# A nanobody against NADH-quinone oxidoreductase subunit C

The starting design is a 126-residue nanobody lying across a strand and a helical stretch of its target, NADH-quinone oxidoreductase subunit C from a Lachnospiraceae bacterium (possibly just one domain of it). All structures and binding outcomes here are computed, not measured.

Target: MRENYELTVIDCSELAGCALNMRRENARLVQICAVSIPDGYELSYSFAKEYEFINYRIVINENDKVVSIGDIYPGAVFYENEMKELFGVNIESMYLDYNNKLYKIETETPFKK

Starting nanobody: QVQLQESGGGLVQAGGSLRLSCAASGNPSYILLMGWYRQAPGKERELVASILKKGNTRYADSVKGRFTISRDNAKNTVYLQMNSLKPEDTAVYYCAAARRVSLGSWGEYESEYEYWGQGTQVTVSS

Predicted complex (target, then binder):
């Protein structure tokens, strides 16, 4: 019985941050489901931790780019390759760039003095 | 609300061929996954083949090389071409469909399918 079900619809730009938070909380990536909608897909990323089943849903169209979470959850790469092959989803690598939001979020700049 | 109608079943001698069709109606444009299952007398229903809207396919080992699943998205119809039929292929064949797809395991589990046809009998005589 699924008692502690959560579903949060997010913008696709928020996905990497949500995955990082799930990793910090020791959640496992359980599955990714796709549902066809008129102009694209709903993609639901399901995570599980001790008592909870946590879902993040993004709604995408043909022009949307989805940042890979494979650097956070290596097992996601298999699902992401299927998303590309089966549905034509634009998967972008997470990469370090001084102007990239993800790099700046992950970088620490401690004072040396 | 999706309804599935199978056709093309019948009696055929071993080594022969049949082509099954399954037409989807009732707002079928959201169907991502279609498949064929079969159930022989006294046995559990088992997967034969699955196909995604984009054309990717999966087959049970027992039918690989003999059966071909295909779909015509414009007609919302899935087909099963069955060649080199054997007496052990005798079963009721069911068309199935789903709007939701679980990545990695798509088309592998009967519980994934949301809609089912009434079935069509295929009998292969020796």
């Amino acid at each position: 019985m699924r008692e502690n079900y959560e579903l949060t619809v997010i913008d696709c730009s928020e996905l990497a941050g949500c995955a990082l938070n799930m990793r910090r909380e020791n959640a496992r990536l359980v599955q990714i489901c796709a549902v066809s909608i008129p102009d694209g897909y709903e993609l639901s990323y399901s995570f599980a931790k001790e008592y909870e089943f946590i879902n993040y849903r993004i709604v995408i169209n043909e022009n949307d780019k989805v940042v890979s979470i494979g650097d956070i959850y290596p097992g996601a790469v298999f699902y992401e390759n299927e998303m590309k092959e089966l549905f034509g989803v634009n998967i972008e690598s997470m990469y370090l760039d001084y102007n990239n939001k993800l790099y700046k979020i992950e970088t620490e700049t401690p004072f040396k003095k | 609300q999706v309804q599935l109608q199978e056709s093309g079943g019948g009696l055929v001698q071993a080594g022969g061929s049949l082509r099954l069709s399954c037409a989807a109606s009732g707002n079928p444009s959201y169907i991502l996954l279609m498949g064929w299952y079969r159930q022989a007398p006294g046995k559990e229903r088992e997967l034969v083949a699955s196909i995604l809207k984009k054309g990717n396919t999966r087959y049970a080992d027992s039918v690989k090389g003999r059966f071909t699943i295909s779909r015509d998205n414009a007609k919302n119809t899935v087909y099963l071409q069955m060649n080199s039929l054997k007496p052990e292929d005798t079963a009721v064949y069911y068309c199935a469909a789903a709007r939701r797809v679980s990545l990695g395991s798509w088309g592998e589990y009967e519980s994934e399918y949301e809609y089912w046809g009434q079935g069509t009998q295929v009998t292969v005589s020796s």

Numbering runs sequentially along each chain, without an antibody scheme. In the binder's CDR3 loop, Val101 and Leu103 pair backbone to backbone with target Ala34 and Ile32, and their side chains reach the helical stretch. CDR1 rests on the strand around target Ser36, while CDR2 meets target Glu85 and Leu86. Each step edits the current lead, initially this design, and is compared with it.

## The loops along the target strand

Step 1, p.Lys53Arg + p.Arg100Ala, is expected to give a stronger binder and becomes the current lead. In CDR2, Lys53 has no steady partner, whereas Arg53 hydrogen-bonds to target Ser36 and Tyr41, plausibly helped by its longer reach and branched tip. In CDR3, Arg100 lies against target Cys33 and Val35, which Ala100 only grazes. Binder Leu103 also gains a backbone hydrogen bond to target Gln31. Either edit could contribute.

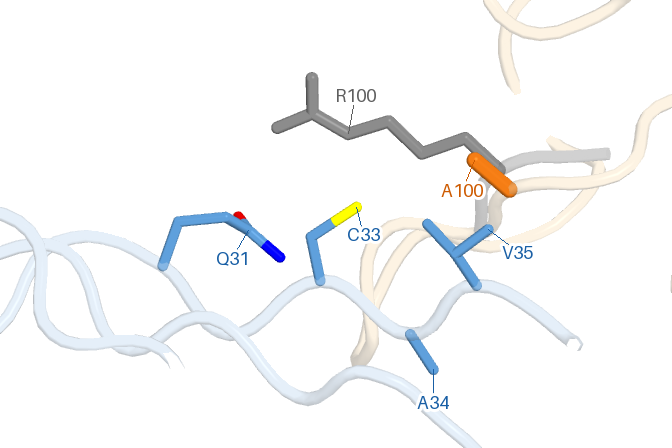
The p.Arg100Ala edit beside target Gln31, Cys33, Ala34 and Val35, with the old side chain gray, the new one orange and target residues blue. Dashes in these pictures mark polar contacts in a single prediction; the text follows the consensus of the predictions, so the two can differ.

Step 2 makes p.Leu32Ser + p.Trp106His, and the variant is expected to be a much weaker binder. It cannot be placed on the target with confidence. In the current lead, CDR1's Leu32 touches target Val35, Ser36, Tyr41 and Phe87, and CDR3's Trp106 covers target Leu86. Both replacements are smaller and more polar, so lost hydrophobic contact is a likely cause.

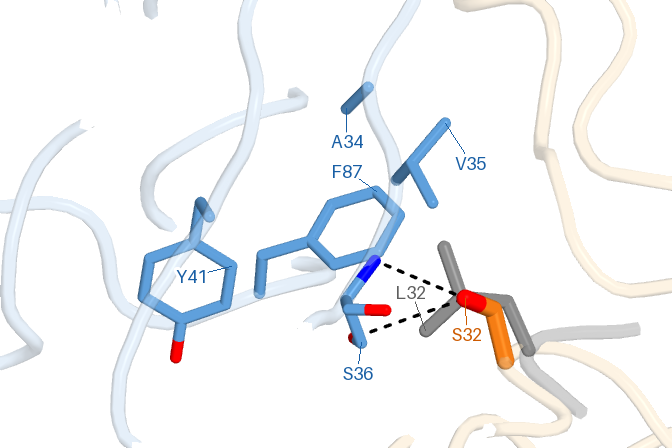
The p.Leu32Ser edit near target Val35, Ser36, Tyr41 and Phe87.

With p.Tyr30Asn + p.Ser102Ile, step 3 yields what is expected to be a stronger binder, and both edits carry forward. CDR1's Asn30 keeps tyrosine's contacts with target Ser36 and Ile37 but not Pro38. CDR3's Ile102 touches target Gln31, as serine does, while binder Leu103 loses its bond to that residue. The contacts do not explain the gain, though isoleucine's preference for extended backbone may suit this strand-like segment.

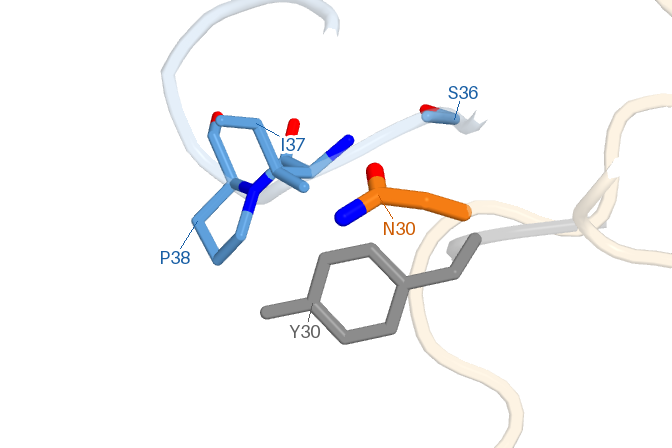
The p.Tyr30Asn edit alongside target Ser36, Ile37 and Pro38.

Step 4 brings p.Arg58Thr + p.Arg99Ile; a much weaker binder is expected, and the current lead stays. CDR2's Arg58 brushes target Glu82, while Thr58 finds no regular partner. CDR3's Ile99 preserves arginine's backbone bond to target Ser36 and adds contact with Val35, but binder Leu32 loses target Tyr41. These shifts seem small for the outcome. Removing positive charge near an acidic helix may contribute.

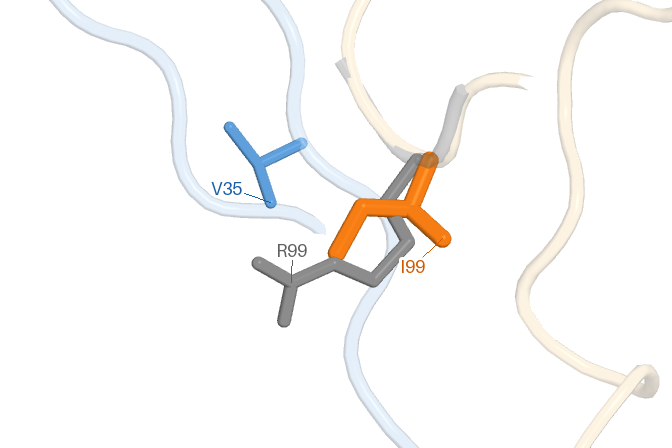
The p.Arg99Ile edit next to target Val35.

## The hydrophobic patch between strand and helix

In step 5, p.Lys54Ile + p.Leu103Arg is expected to make a far weaker binder and is dropped. No reliable arrangement of the complex emerges. CDR2's Lys54 normally leans on target Leu86, and CDR3's Leu103 sits among target Ile32, Tyr79, Met83 and Phe87. Burying a charge among those largely nonpolar side chains is probably costly, although the edit at 54 may share the blame.

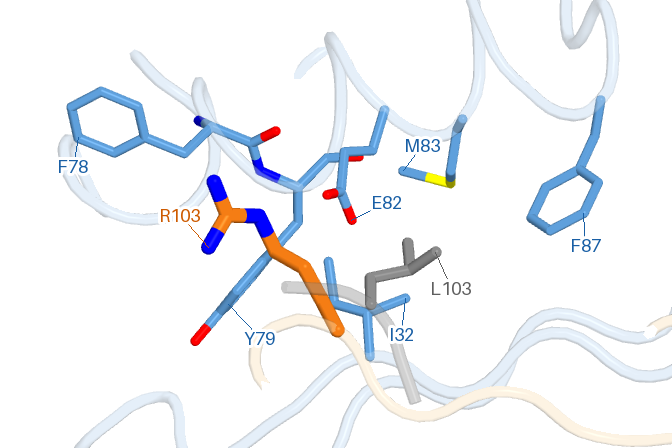
The p.Leu103Arg variant laid onto the earlier design's pose, among target Ile32, Tyr79, Met83 and Phe87.

Step 6 introduces p.Leu32His + p.Arg53His, giving an expected binder much weaker than the current lead. Binder His32 touches and hydrogen-bonds to target Ser36 but gives up leucine's contacts with Val35, Tyr41 and Phe87. Binder His53 replaces neither of arginine's hydrogen bonds. Binder Asn30 also leaves the strand, and Arg99 loses its backbone bond, suggesting that this whole end of the interface loosens.

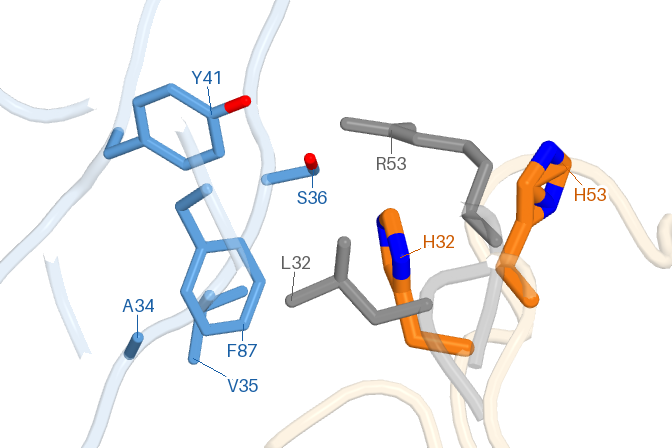
The p.Leu32His + p.Arg53His edits around target Val35, Ser36, Tyr41 and Phe87.

The step 7 variant, p.Leu32Ile + p.Leu103Phe, is expected to be a comparable binder, so the current lead remains. The binder's new Ile32 keeps target Ser36 and Phe87 but loses Val35 and Tyr41. Binder Phe103 retains leucine's contacts and extends to target Cys33, Ala34 and Glu82. Elsewhere, binder Arg58 forms a salt bridge with target Glu82, and binder Ala100 settles against target Val35. Both sites seem to tolerate these hydrophobic swaps, though a gain could be masking a loss.

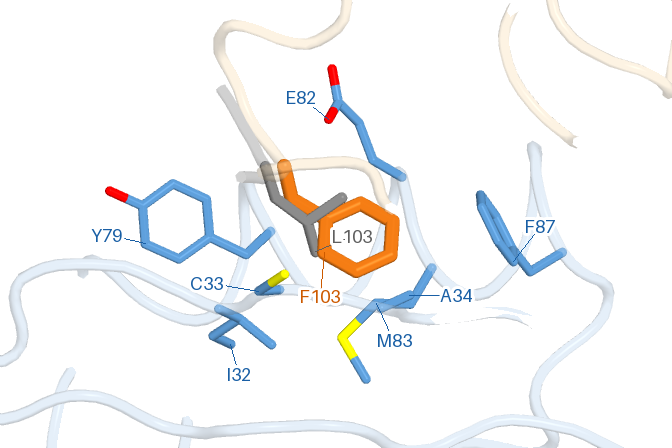
The p.Leu103Phe edit amid target Ile32, Cys33, Ala34, Tyr79, Glu82, Met83 and Phe87.

## The flanks of the interface

For step 8, p.Ile102Pro + p.Glu112Asp, the expectation is a weaker binder, and neither edit is kept. Binder Pro102 still touches target Gln31, and CDR3 position 112 has no lasting contact with either side chain. The Arg58 salt bridge and Leu103's bond to target Gln31 appear, but binder Asn30 loses target Ile37, and binder Leu32 and Arg53 both lose target Tyr41. Proline's constrained backbone may shift how the nanobody sits.

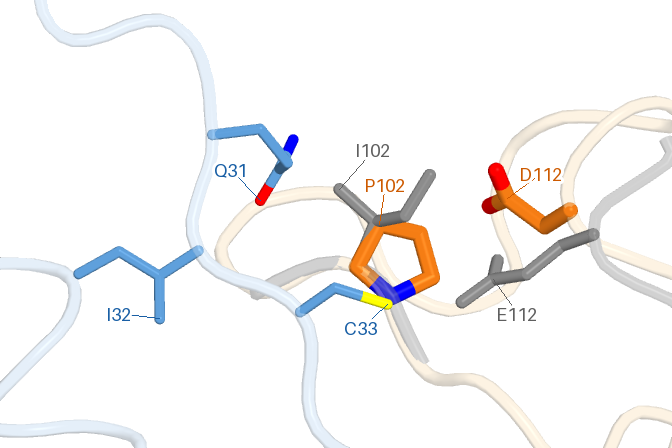
The p.Ile102Pro + p.Glu112Asp variant, shown near target Gln31, Ile32 and Cys33.

Step 9, p.Asn30Lys + p.Trp106Ile, is expected to produce a much weaker binder and is set aside. Binder Lys30 only skims target Ser36, losing asparagine's contact with Ile37. Binder Ile106 keeps tryptophan's contact with target Leu86 and adds Glu82. However, binder Arg99 loses its backbone bond to target Ser36, and binder Leu103 parts from target Phe87. The cost may lie in this disturbance of CDR3.

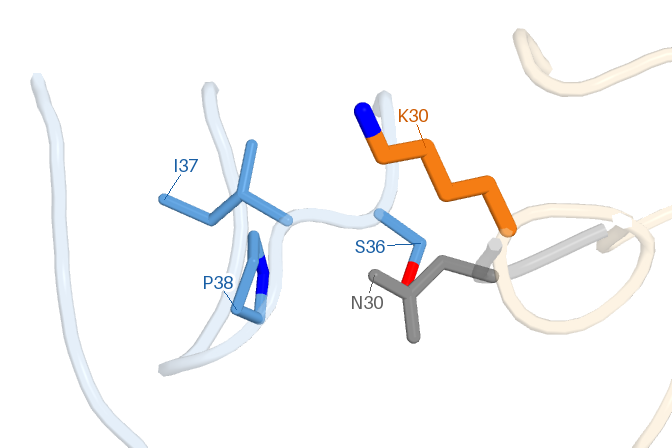
The p.Asn30Lys edit beside target Ser36, Ile37 and Pro38.

## Around target Tyr41, Tyr79 and Phe87

Step 10 combines p.Arg53Gly + p.Leu103Arg. A far weaker binder is expected, with no dependable placement on the target, and the current lead stands. Glycine has no side chain to bond with target Ser36 and Tyr41, and arginine again replaces the leucine in the hydrophobic pocket. The edit shared with step 5 is the natural suspect, but it is never tested alone.

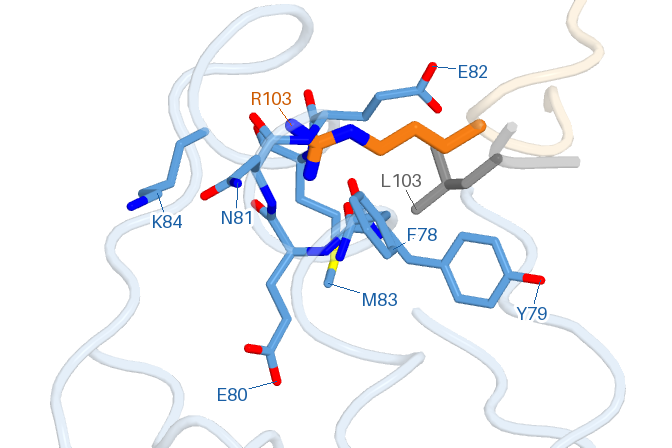
The p.Leu103Arg variant laid onto the earlier design's pose, beside the target stretch from Phe78 to Lys84.

After p.Leu32Arg + p.Leu52Val in step 11, the design is expected to be a much weaker binder and is discarded. Its position on the target is uncertain. Binder Arg32 would put a long, charged side chain where leucine meets target Val35 and Phe87. CDR2's Val52 is shorter than the leucine it replaces and may fall short of target Leu86.

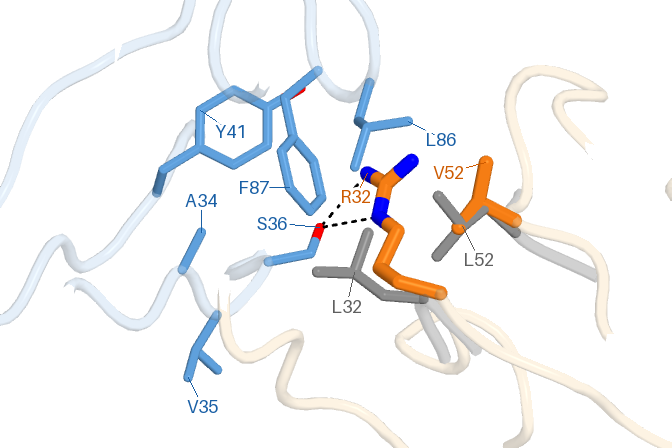
The p.Leu32Arg + p.Leu52Val edits near target Val35, Tyr41, Leu86 and Phe87.

Step 12 tries p.Arg53Gln + p.Gly104Phe, which is expected to be a weaker binder and is not retained. CDR3's Phe104 keeps glycine's backbone bond to target Glu82 and adds contact with target Phe78 and Tyr79. Binder Gln53, however, loses arginine's hydrogen bonds. Binder Asn30, Leu32 and Trp106 also lose target Ile37, Tyr41 and Leu86, respectively. The new aromatic contact apparently does not offset these losses.

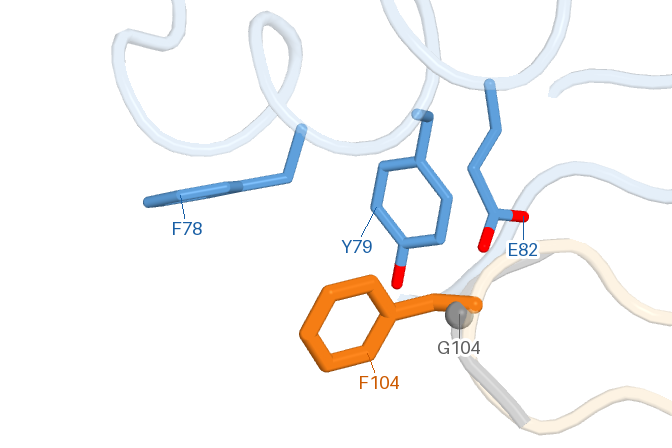
The p.Gly104Phe edit against target Phe78, Tyr79 and Glu82.

Step 13's p.Leu32Glu + p.Leu103Lys leaves what is expected to be a far weaker binder, and the current lead holds. The modelling finds no convincing complex. Both binder leucines touch target Phe87, and both become charged. With the earlier arginine variants, this suggests that the patch is a poor place for charge.

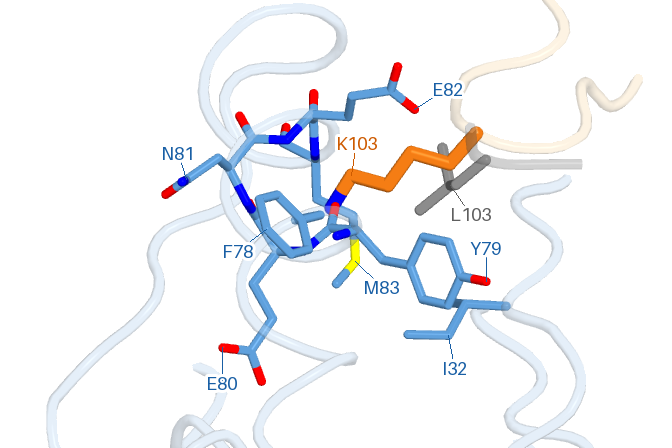
The p.Leu103Lys variant laid onto the earlier design's pose, near target Ile32, Tyr79, Glu82 and Met83.

In step 14, p.Arg53Met + p.Leu103Val is expected to give a weaker binder and goes no further. Binder Met53 cannot donate arginine's hydrogen bonds and only brushes target Tyr41 and Leu86. Binder Val103 keeps the backbone pairing and its contacts with target Ile32, Tyr79 and Met83, but misses Phe87. Binder Ala100 gains contact with target Val35. Valine seems compatible with the pocket yet too short to fill it.

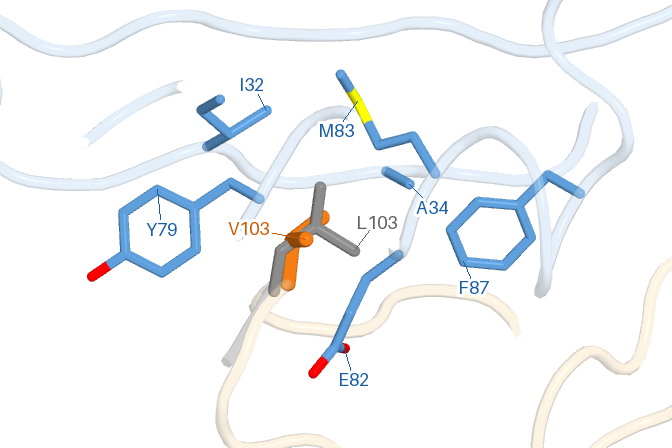
The p.Leu103Val edit among target Ile32, Tyr79, Met83 and Phe87.

## The helix face and the paired strand

Step 15 makes p.Leu52Ile + p.Ser105Thr. The result is expected to be a stronger binder and becomes the current lead. Binder Ile52 touches target Leu86 just as leucine does, and neither serine nor threonine at CDR3 position 105 holds a steady contact. Nearby in CDR2, Asn56 gains a hydrogen bond to target Glu85 and Arg58 a salt bridge with target Glu82, while Lys54 leaves target Leu86. The benefit may be indirect, through a slight reseating of CDR2.

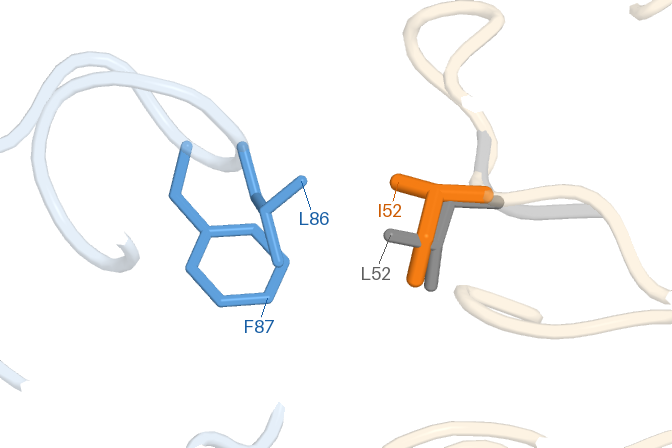
The p.Leu52Ile edit beside target Leu86 and Phe87.

With p.Val101Gly + p.Ile102Met, step 16 is expected to yield a much weaker binder, leaving the current lead in place. Binder Gly101 keeps the backbone bond to target Ala34 but loses valine's contact with Phe87. Binder Met102 touches target Cys33 as well as Gln31. Binder Asn30, Ile52 and Lys54 pick up contacts, yet binder Leu32 loses target Val35, Ser36 and Tyr41. Glycine plausibly leaves a gap and makes the paired segment too flexible.

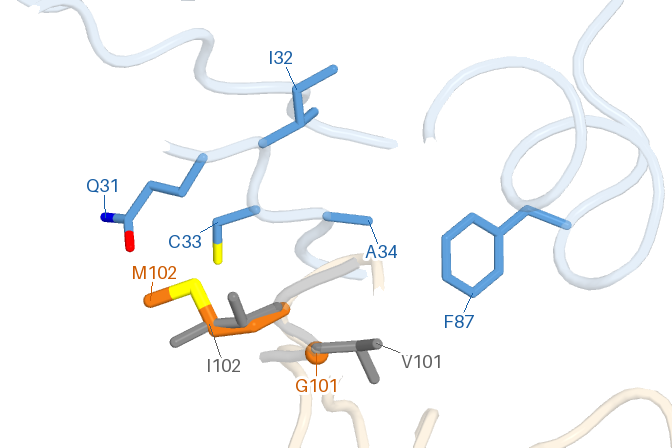
The p.Val101Gly + p.Ile102Met edits along target Gln31 to Ala34, near Phe87.

## The interface as a whole

The best design comes from step 15 and carries p.Tyr30Asn + p.Leu52Ile + p.Lys53Arg + p.Arg100Ala + p.Ser102Ile + p.Ser105Thr. It is expected to be a much stronger binder than the starting design, with moderate confidence in its predicted interface.

Final nanobody: QVQLQESGGGLVQAGGSLRLSCAASGNPSNILLMGWYRQAPGKERELVASIIRKGNTRYADSVKGRFTISRDNAKNTVYLQMNSLKPEDTAVYYCAAARAVILGTWGEYESEYEYWGQGTQVTVSS

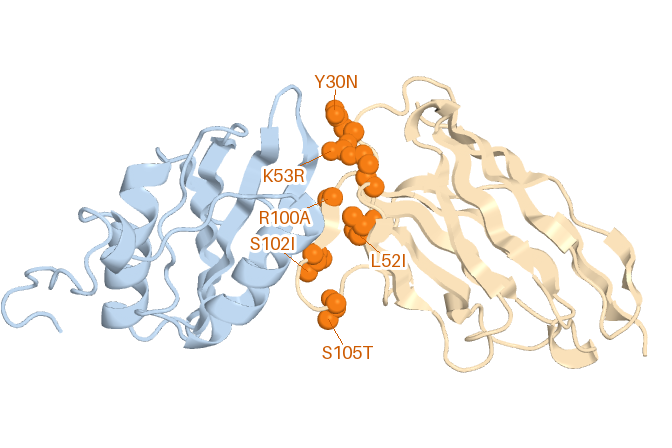
The whole final complex, with the target pale blue, the binder pale orange and side chains that differ from the start as orange spheres.

Because the edits come in pairs, preferences at single positions remain inferences. The predictions favor a CDR3 that pairs its backbone with target Ile32 and Ala34, together with hydrophobic side chains around target Phe87. That means valine at binder position 101, leucine or perhaps isoleucine at 32, and leucine or perhaps phenylalanine at 103, filling the pocket lined by target Ile32, Tyr79 and Met83. Binder Ile52 and Trp106 cover target Leu86.

At the rim, the predictions favor polar partners: binder Arg53 for target Ser36, binder Asn56 for target Glu85 and binder Arg58 for target Glu82. Binder Asn30 and Ile102 are favored together along the strand.

The predictions argue against charged or polar residues at binder position 32, positive charge or a short side chain at 103, glycine at 101, proline at 102 and giving up Arg53. An extra contact at one site does little for predicted binding when the hydrophobic center or the strand contacts loosen in exchange.